The target is a MIP18 family-like domain-containing protein from Balneolaceae. Its binding site consists mostly of loops, with a small helical contribution, and mixes aliphatic and aromatic side chains with acidic ones. The binder is a nanobody (VHH). All complexes described here are computed models, and the binding outcomes drawn from them are predictions rather than measurements.

Target sequence: MDSTPIDRRTIVRQLRDVIDPELGVNIVDLGLVYNILIGDDKVVLEYTVTTPGCPMRRYLQQEIEKALESIEEIDNYEAKIVWEPEWNVDMIKDDVEFFAHPPPQQRV

Starting nanobody sequence: QLQLVESGGGLVQAGGSMRLSCAASRNTSTMIVGWHRQAPGKQRELVAKILLESTTYADSVKGRFTISRDNTKNTVYLQMNSLKVEDTAVYYCAAYDLDIPRTYWGQGTQVTVSS

Each design adds a nanobody mutation to the baseline, meaning the best design so far, and is compared with it.

D99P replaces a CDR3 aspartate that only grazes target G24. Against the starting baseline, the design is predicted to be better. The proline rests against target G24 and V25, and its nonpolar ring probably suits this uncharged stretch better than a carboxylate does. D99P is carried forward.

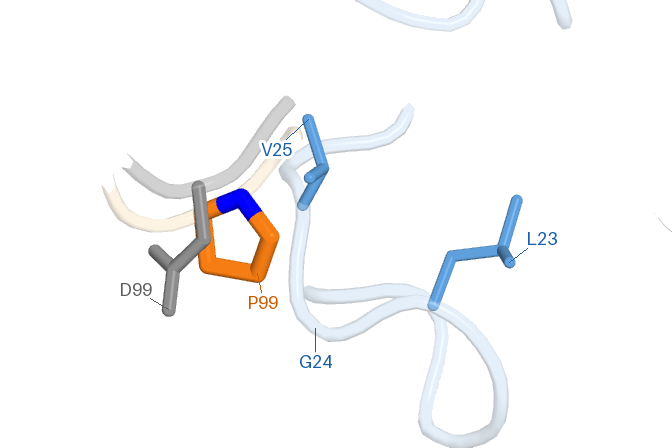
D99P beside target L23, G24 and V25, with the old side chain in gray, the new one in orange and target residues in blue. Here and below, any dashes link polar atoms that lie close in one sampled model; some don't hold up in repeat predictions, and the text doesn't count them.

I32P alters a CDR1 isoleucine that contacts target V89, I92, F98 and F99. Once it is made, the modelled interaction is undermined. Proline reaches only target F98, and although nanobody K49 and L98 gain contacts, these apparently cannot replace the isoleucine's coverage of the hydrophobic cluster.

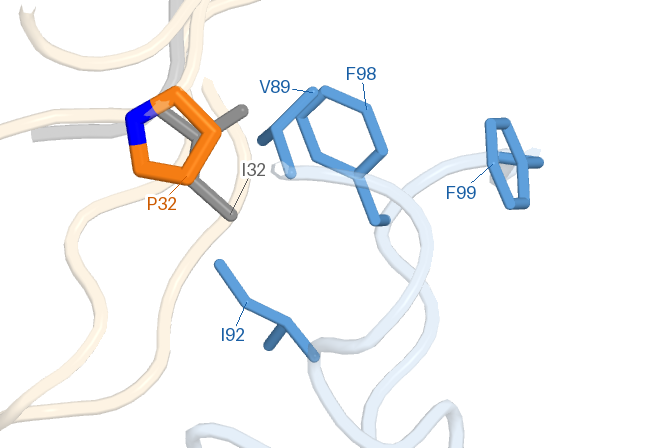
I32P with target V89, I92, F98 and F99.

T56S trims a CDR2 threonine that lies against target N88, V89 and D90 and hydrogen-bonds to D90. Predicted affinity turns out higher. Serine keeps the hydrogen bond without the packing, and nanobody L46 loses contact with target F99. These losses do not explain the gain, though a smaller residue may fit more easily. T56S joins the baseline.

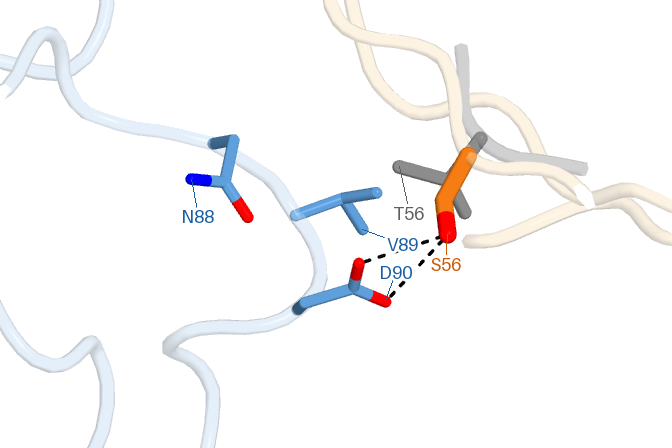
T56S with target N88, V89 and D90.

L98A shortens a CDR3 leucine that rests on target I92. The binding outlook is computed to be negative. Alanine merely brushes target L23, G24 and V25, while nanobody I32 loses target V89 and nanobody P99 loses target V25. The leucine's bulk therefore seems to support neighboring contacts as well as its own.

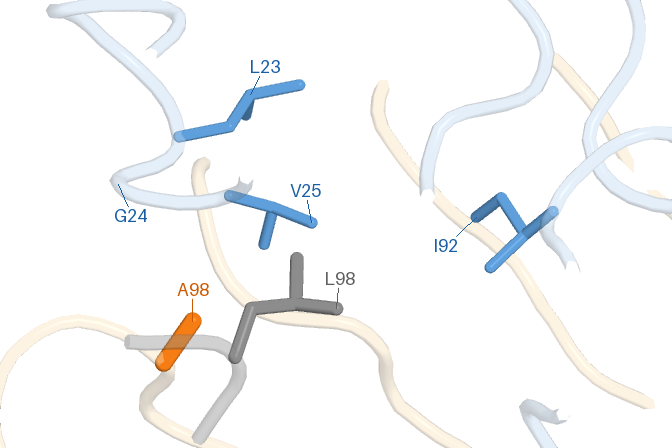
L98A with target L23, G24, V25 and I92.

A94G removes the methyl group through which this CDR3 position meets target F99. The design and the baseline are predicted to be about equivalent. Glycine makes only a glancing contact with that phenylalanine, suggesting that the methyl contributes little. The baseline keeps alanine.

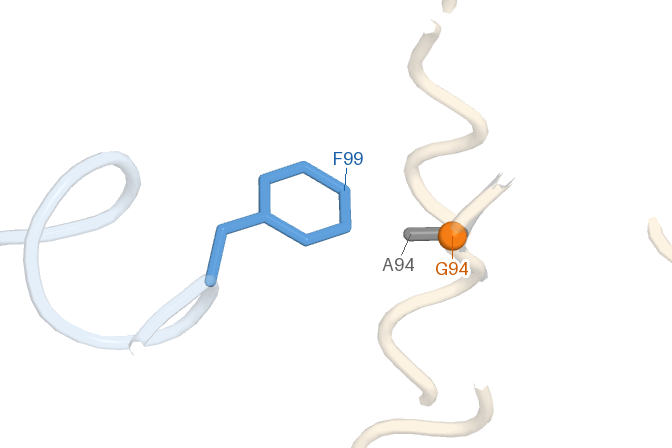
A94G with target F99.

T30R puts a long, charged side chain in place of a CDR1 threonine that touches target L23. With this mutation, the modelled interaction is essentially preserved. Arginine lies along target E22 and hydrogen-bonds to its backbone, apparently an even trade for the lost contact. T30R is not adopted.

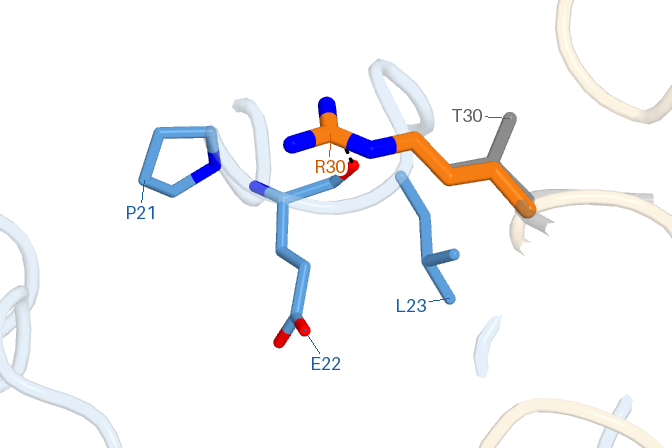
T30R with target P21, E22 and L23.

I32F enlarges the CDR1 isoleucine, which in the current baseline contacts target V89, D95 and F99. Computed affinity comes out far lower. Phenylalanine reaches target V89, I92 and F99, but nanobody P99 loses target V25. The contacts hardly account for so large a drop; together with I32P, the result suggests that isoleucine's shape matters beyond its hydrophobicity.

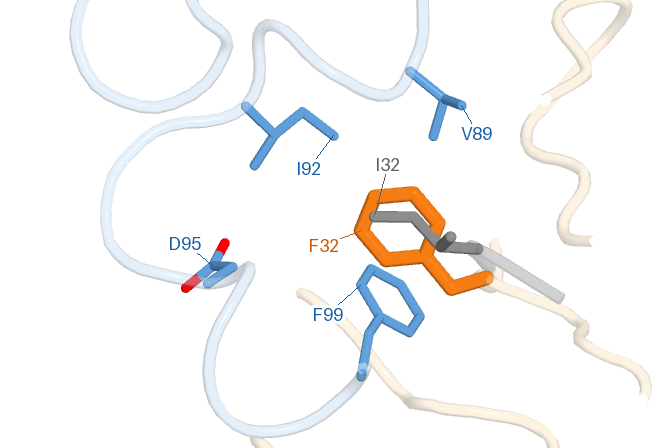
I32F with target V89, I92, D95 and F99.

S54A removes the hydroxyl of a CDR2 serine that touches target N88 and V89 and hydrogen-bonds to the V89 backbone. The expected effect on binding is negative. Alanine contacts target W87 instead, and nanobody I32 gains target I92. The missing hydrogen bond is the likely cost, since a methyl side chain cannot supply one.

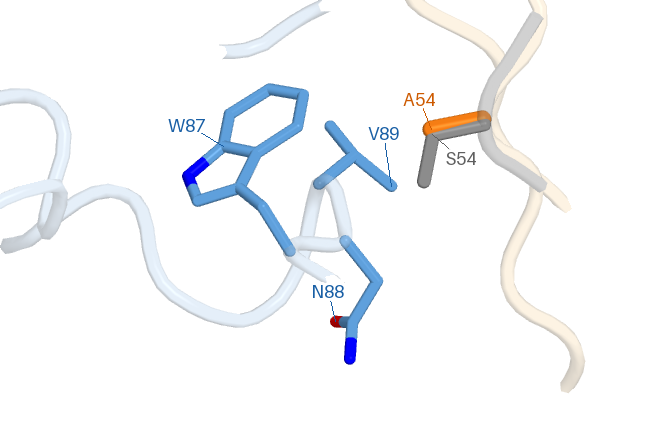
S54A with target W87, N88 and V89.

L52G deletes a CDR2 side chain that lies against target E22 and L23. Relative to the baseline, the prediction is far worse. Glycine holds no stable contact with the target, and a new contact between nanobody L98 and target F98 does not compensate. Lost nonpolar packing is the probable cause, perhaps compounded by a more flexible loop.

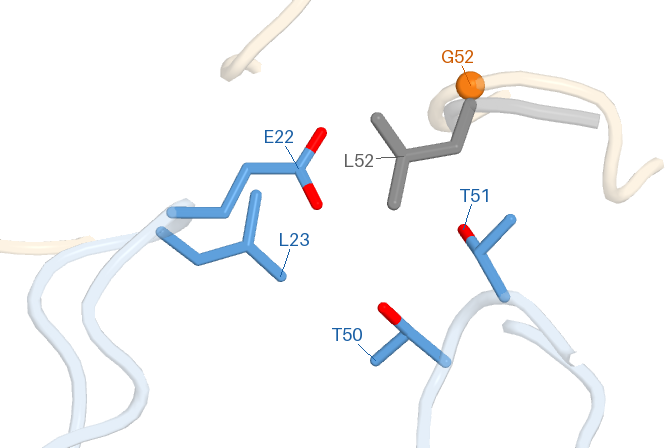
L52G with target E22, L23, T50 and T51.

K49M replaces a CDR2 lysine that touches target V89 and forms salt bridges with target D90 and D95. Once it is made, the predicted interaction is strengthened. Methionine packs against target V89, D90, F98 and F99. Nanobody S54 trades packing for a hydrogen bond with target N88, the backbone of nanobody T55 bonds to the same residue, and framework L46 gains contact with target F99 as framework W105 loses it. A flexible nonpolar chain plausibly suits the two phenylalanines better than a charge, which is costly to remove from water even when paired. K49M is carried forward with D99P/T56S.

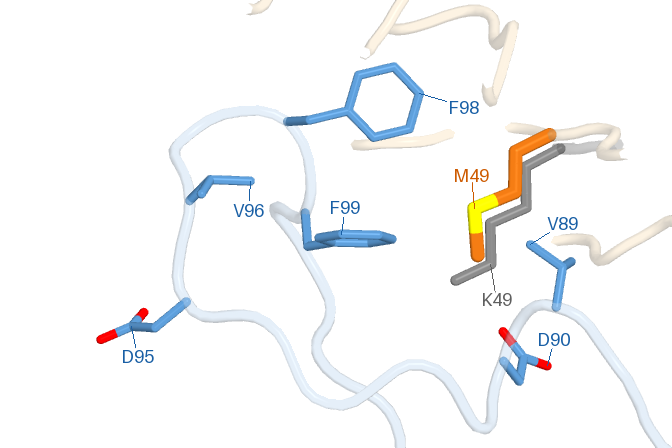
K49M with target V89, D90, D95, V96, F98 and F99.

T55L changes a CDR2 threonine whose backbone hydrogen-bonds to target N88. Predicted affinity is about unchanged. Leucine makes the same bond, which probably explains the tolerance, as a main-chain contact need not depend on the side chain. Threonine stays in the baseline.

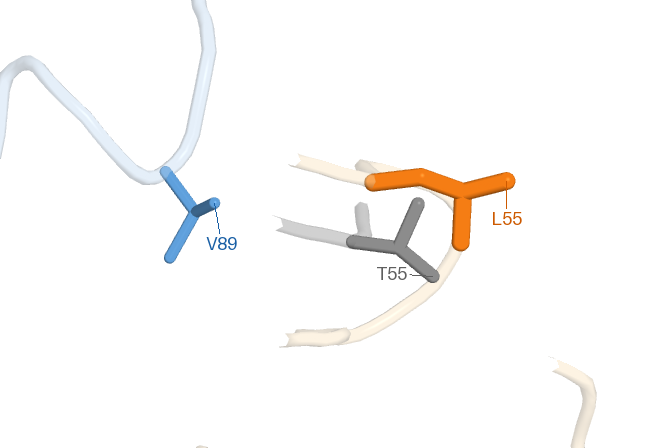
T55L with target V89.

Y96V exchanges a CDR3 tyrosine that spans target V96, F98 and F99 for a short, branched residue. The computed outlook for binding is unfavorable. The new valine retains only target F98, and nanobody I32, L98 and T103 lose target V89, I92 and F98, respectively. The broad aromatic ring appears to help seat this whole part of the interface.

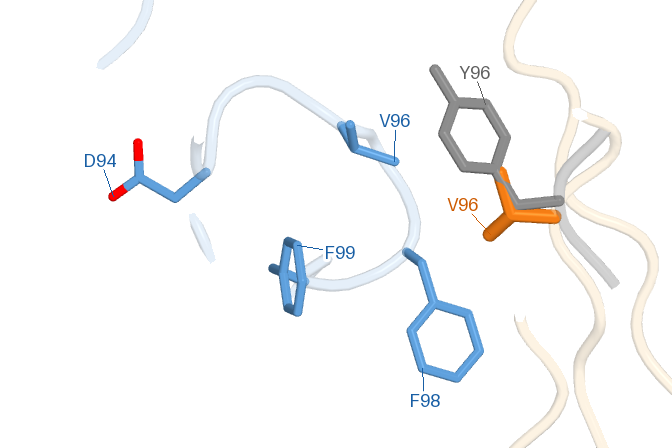
Y96V with target D94, V96, F98 and F99.

T103Y introduces a ring at a CDR3 threonine that contacts target F98. The design is predicted to be worse than the baseline. Tyrosine touches target F98, F99, P102 and P103 and hydrogen-bonds to the F99 backbone, but the nanobody shifts its position. Its L46, M49 and Y96 find new partners, while M49 loses target D90 and L98 loses target V25. Accommodating the ring may cost more in overall fit than the added contacts return.

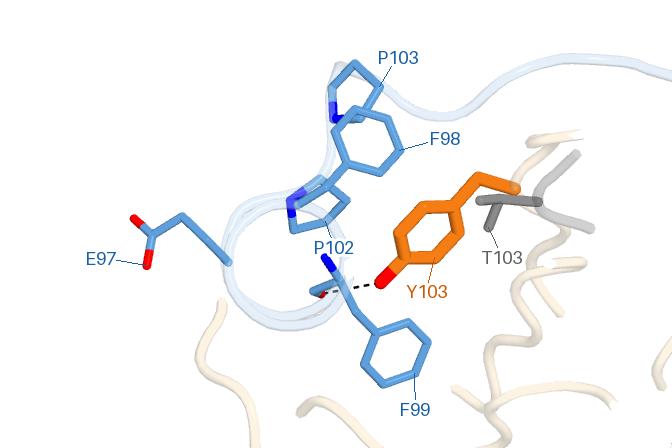
T103Y with target E97, F98, F99, P102 and P103.

S54R lengthens the CDR2 serine, which now touches target W87 and V89 and hydrogen-bonds to target N88 and the V89 backbone. With arginine in place, the modelled interaction weakens. It contacts target E86 and W87, forms a salt bridge with E86 and bonds to the backbone of target T50 and W87, while nanobody L46 and L98 lose contacts. Like alanine, it gives up the bond to target V89, which may be the shared cause.

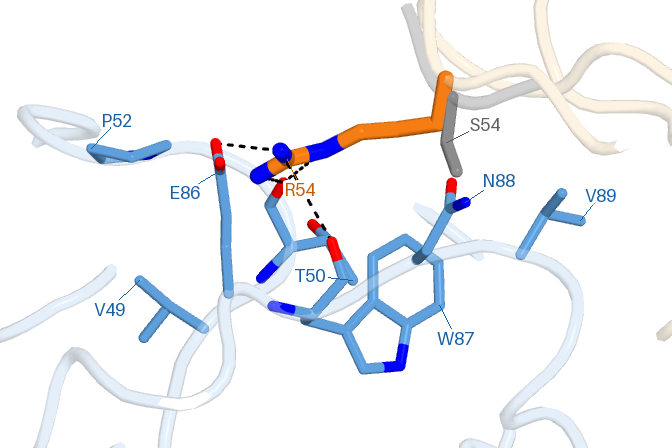
S54R with target V49, T50, P52, E86, W87, N88 and V89.

L52N swaps the CDR2 leucine on target E22 and L23 for a polar residue of similar size. Expected affinity is much lower. Asparagine only skims target L23, T50 and T51, so size alone seems insufficient without leucine's nonpolar surface.

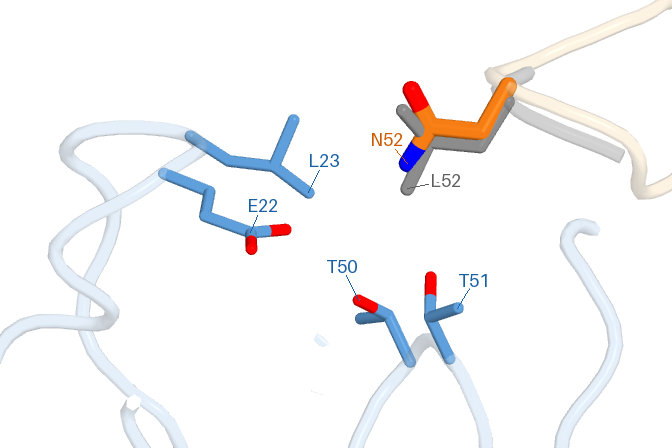
L52N with target E22, L23, T50 and T51.

L52T places a shorter, beta-branched residue at the same contact with target E22 and L23. The predicted effect on binding is strongly negative. The variant has no reliably modelled position on the target, so its contacts cannot be assigned. As with glycine and asparagine, loss of hydrophobic packing is a reasonable inference.

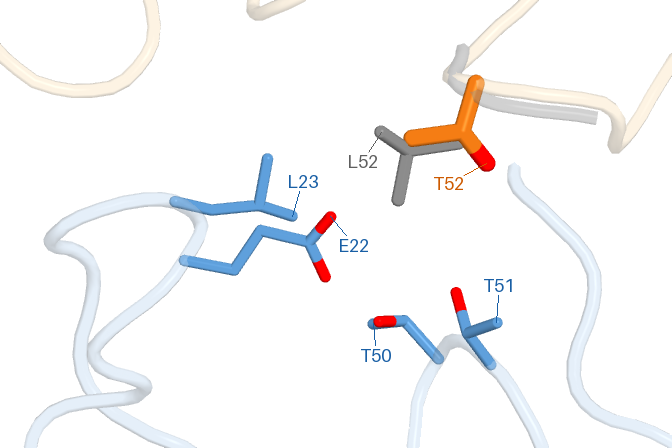
L52T laid onto the baseline's pose, with target E22, L23, T50 and T51.

S56A removes the CDR2 hydroxyl that hydrogen-bonds to target D90. The prediction puts this design roughly level with the baseline. Alanine rests against target D90 instead. Since serine outranks threonine and alanine matches serine, small size seems to matter more here than the bond. Serine is retained.

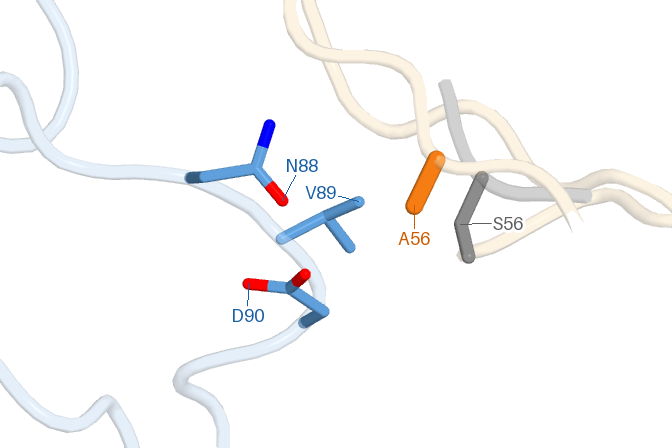
S56A with target N88, V89 and D90.

L51D introduces a charge at a CDR2 leucine that bridges target L23 and V89. Once it is made, the predicted interaction is severely undermined. The arrangement of the complex is too uncertain to give contacts, but a carboxylate would probably be poorly accommodated between two nonpolar side chains.

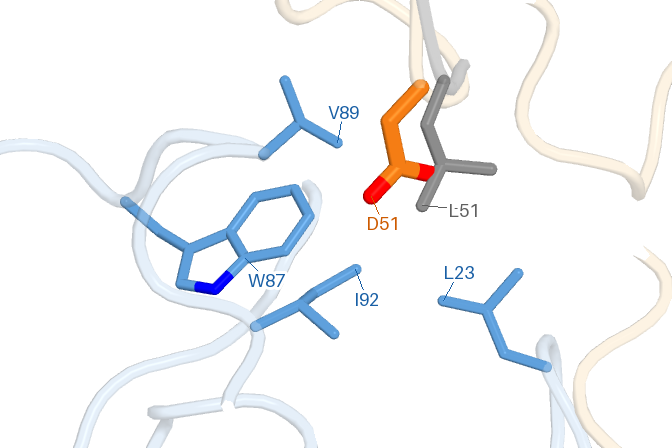
L51D laid onto the baseline's pose, with target L23, W87, V89 and I92.

L51V shortens the same leucine between target L23 and V89 while keeping it nonpolar. Computed affinity turns out far lower. Valine touches both residues and target W87, and nanobody W105 gains target P103, but nanobody M49 loses target D90 and nanobody S54 loses its packing against target V89. These modest changes do not fully explain the drop, although leucine's reach and shape may be needed to seat CDR2.

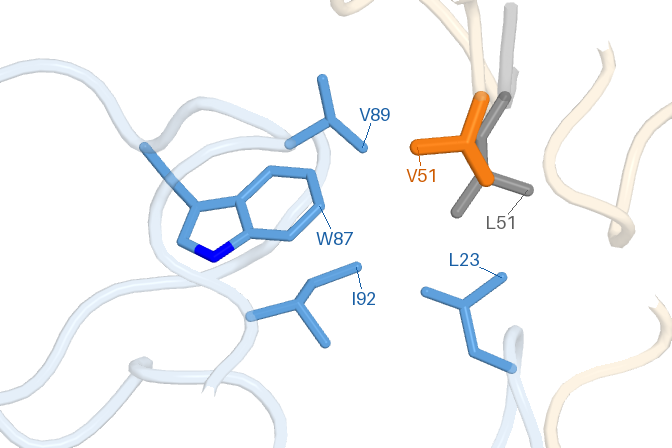
L51V with target L23, W87, V89 and I92.

The best design overall is T56S/K49M/D99P. It is predicted to bind far better than the starting nanobody, and its interface is modelled with confidence.

Final nanobody sequence: QLQLVESGGGLVQAGGSMRLSCAASRNTSTMIVGWHRQAPGKQRELVAMILLESTSYADSVKGRFTISRDNTKNTVYLQMNSLKVEDTAVYYCAAYDLPIPRTYWGQGTQVTVSS

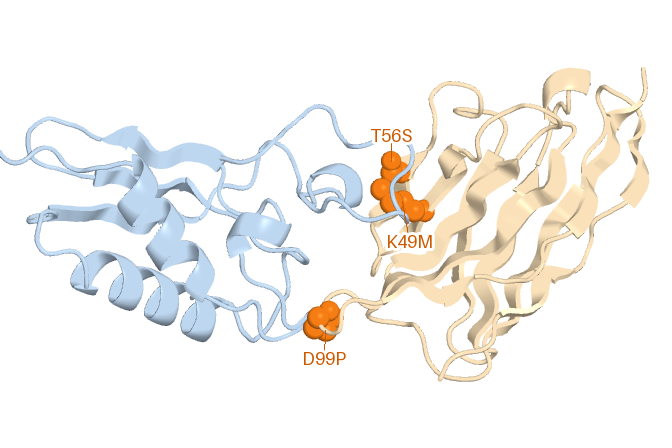
The whole final complex, with the target in pale blue, the nanobody in pale orange and the side chains changed by T56S/K49M/D99P as orange spheres.

The predictions favor a binder that covers two hydrophobic areas of the target, one around L23 and V25 and the other formed by V89, I92, F98 and F99. Nanobody L51, L52 and I32 are the most sensitive positions tested and call for aliphatic side chains of those particular shapes. In CDR3, aromatic Y96 and bulky L98 support the interface, and nonpolar M49 and P99 are preferred to the nanobody's original charged residues. Along target N88 to D90, the models favor serine at binder position 54, bonded to the target backbone, and a small residue at 56. Binder positions 30, 55 and 94 tolerate the one substitution tried at each.

The predictions disfavor shorter or polar residues at binder positions 51 and 52, proline or phenylalanine at 32, truncation at 96 or 98, and alanine at 54. They also disfavor arginine at 54 and tyrosine at 103, even though both reach additional target residues.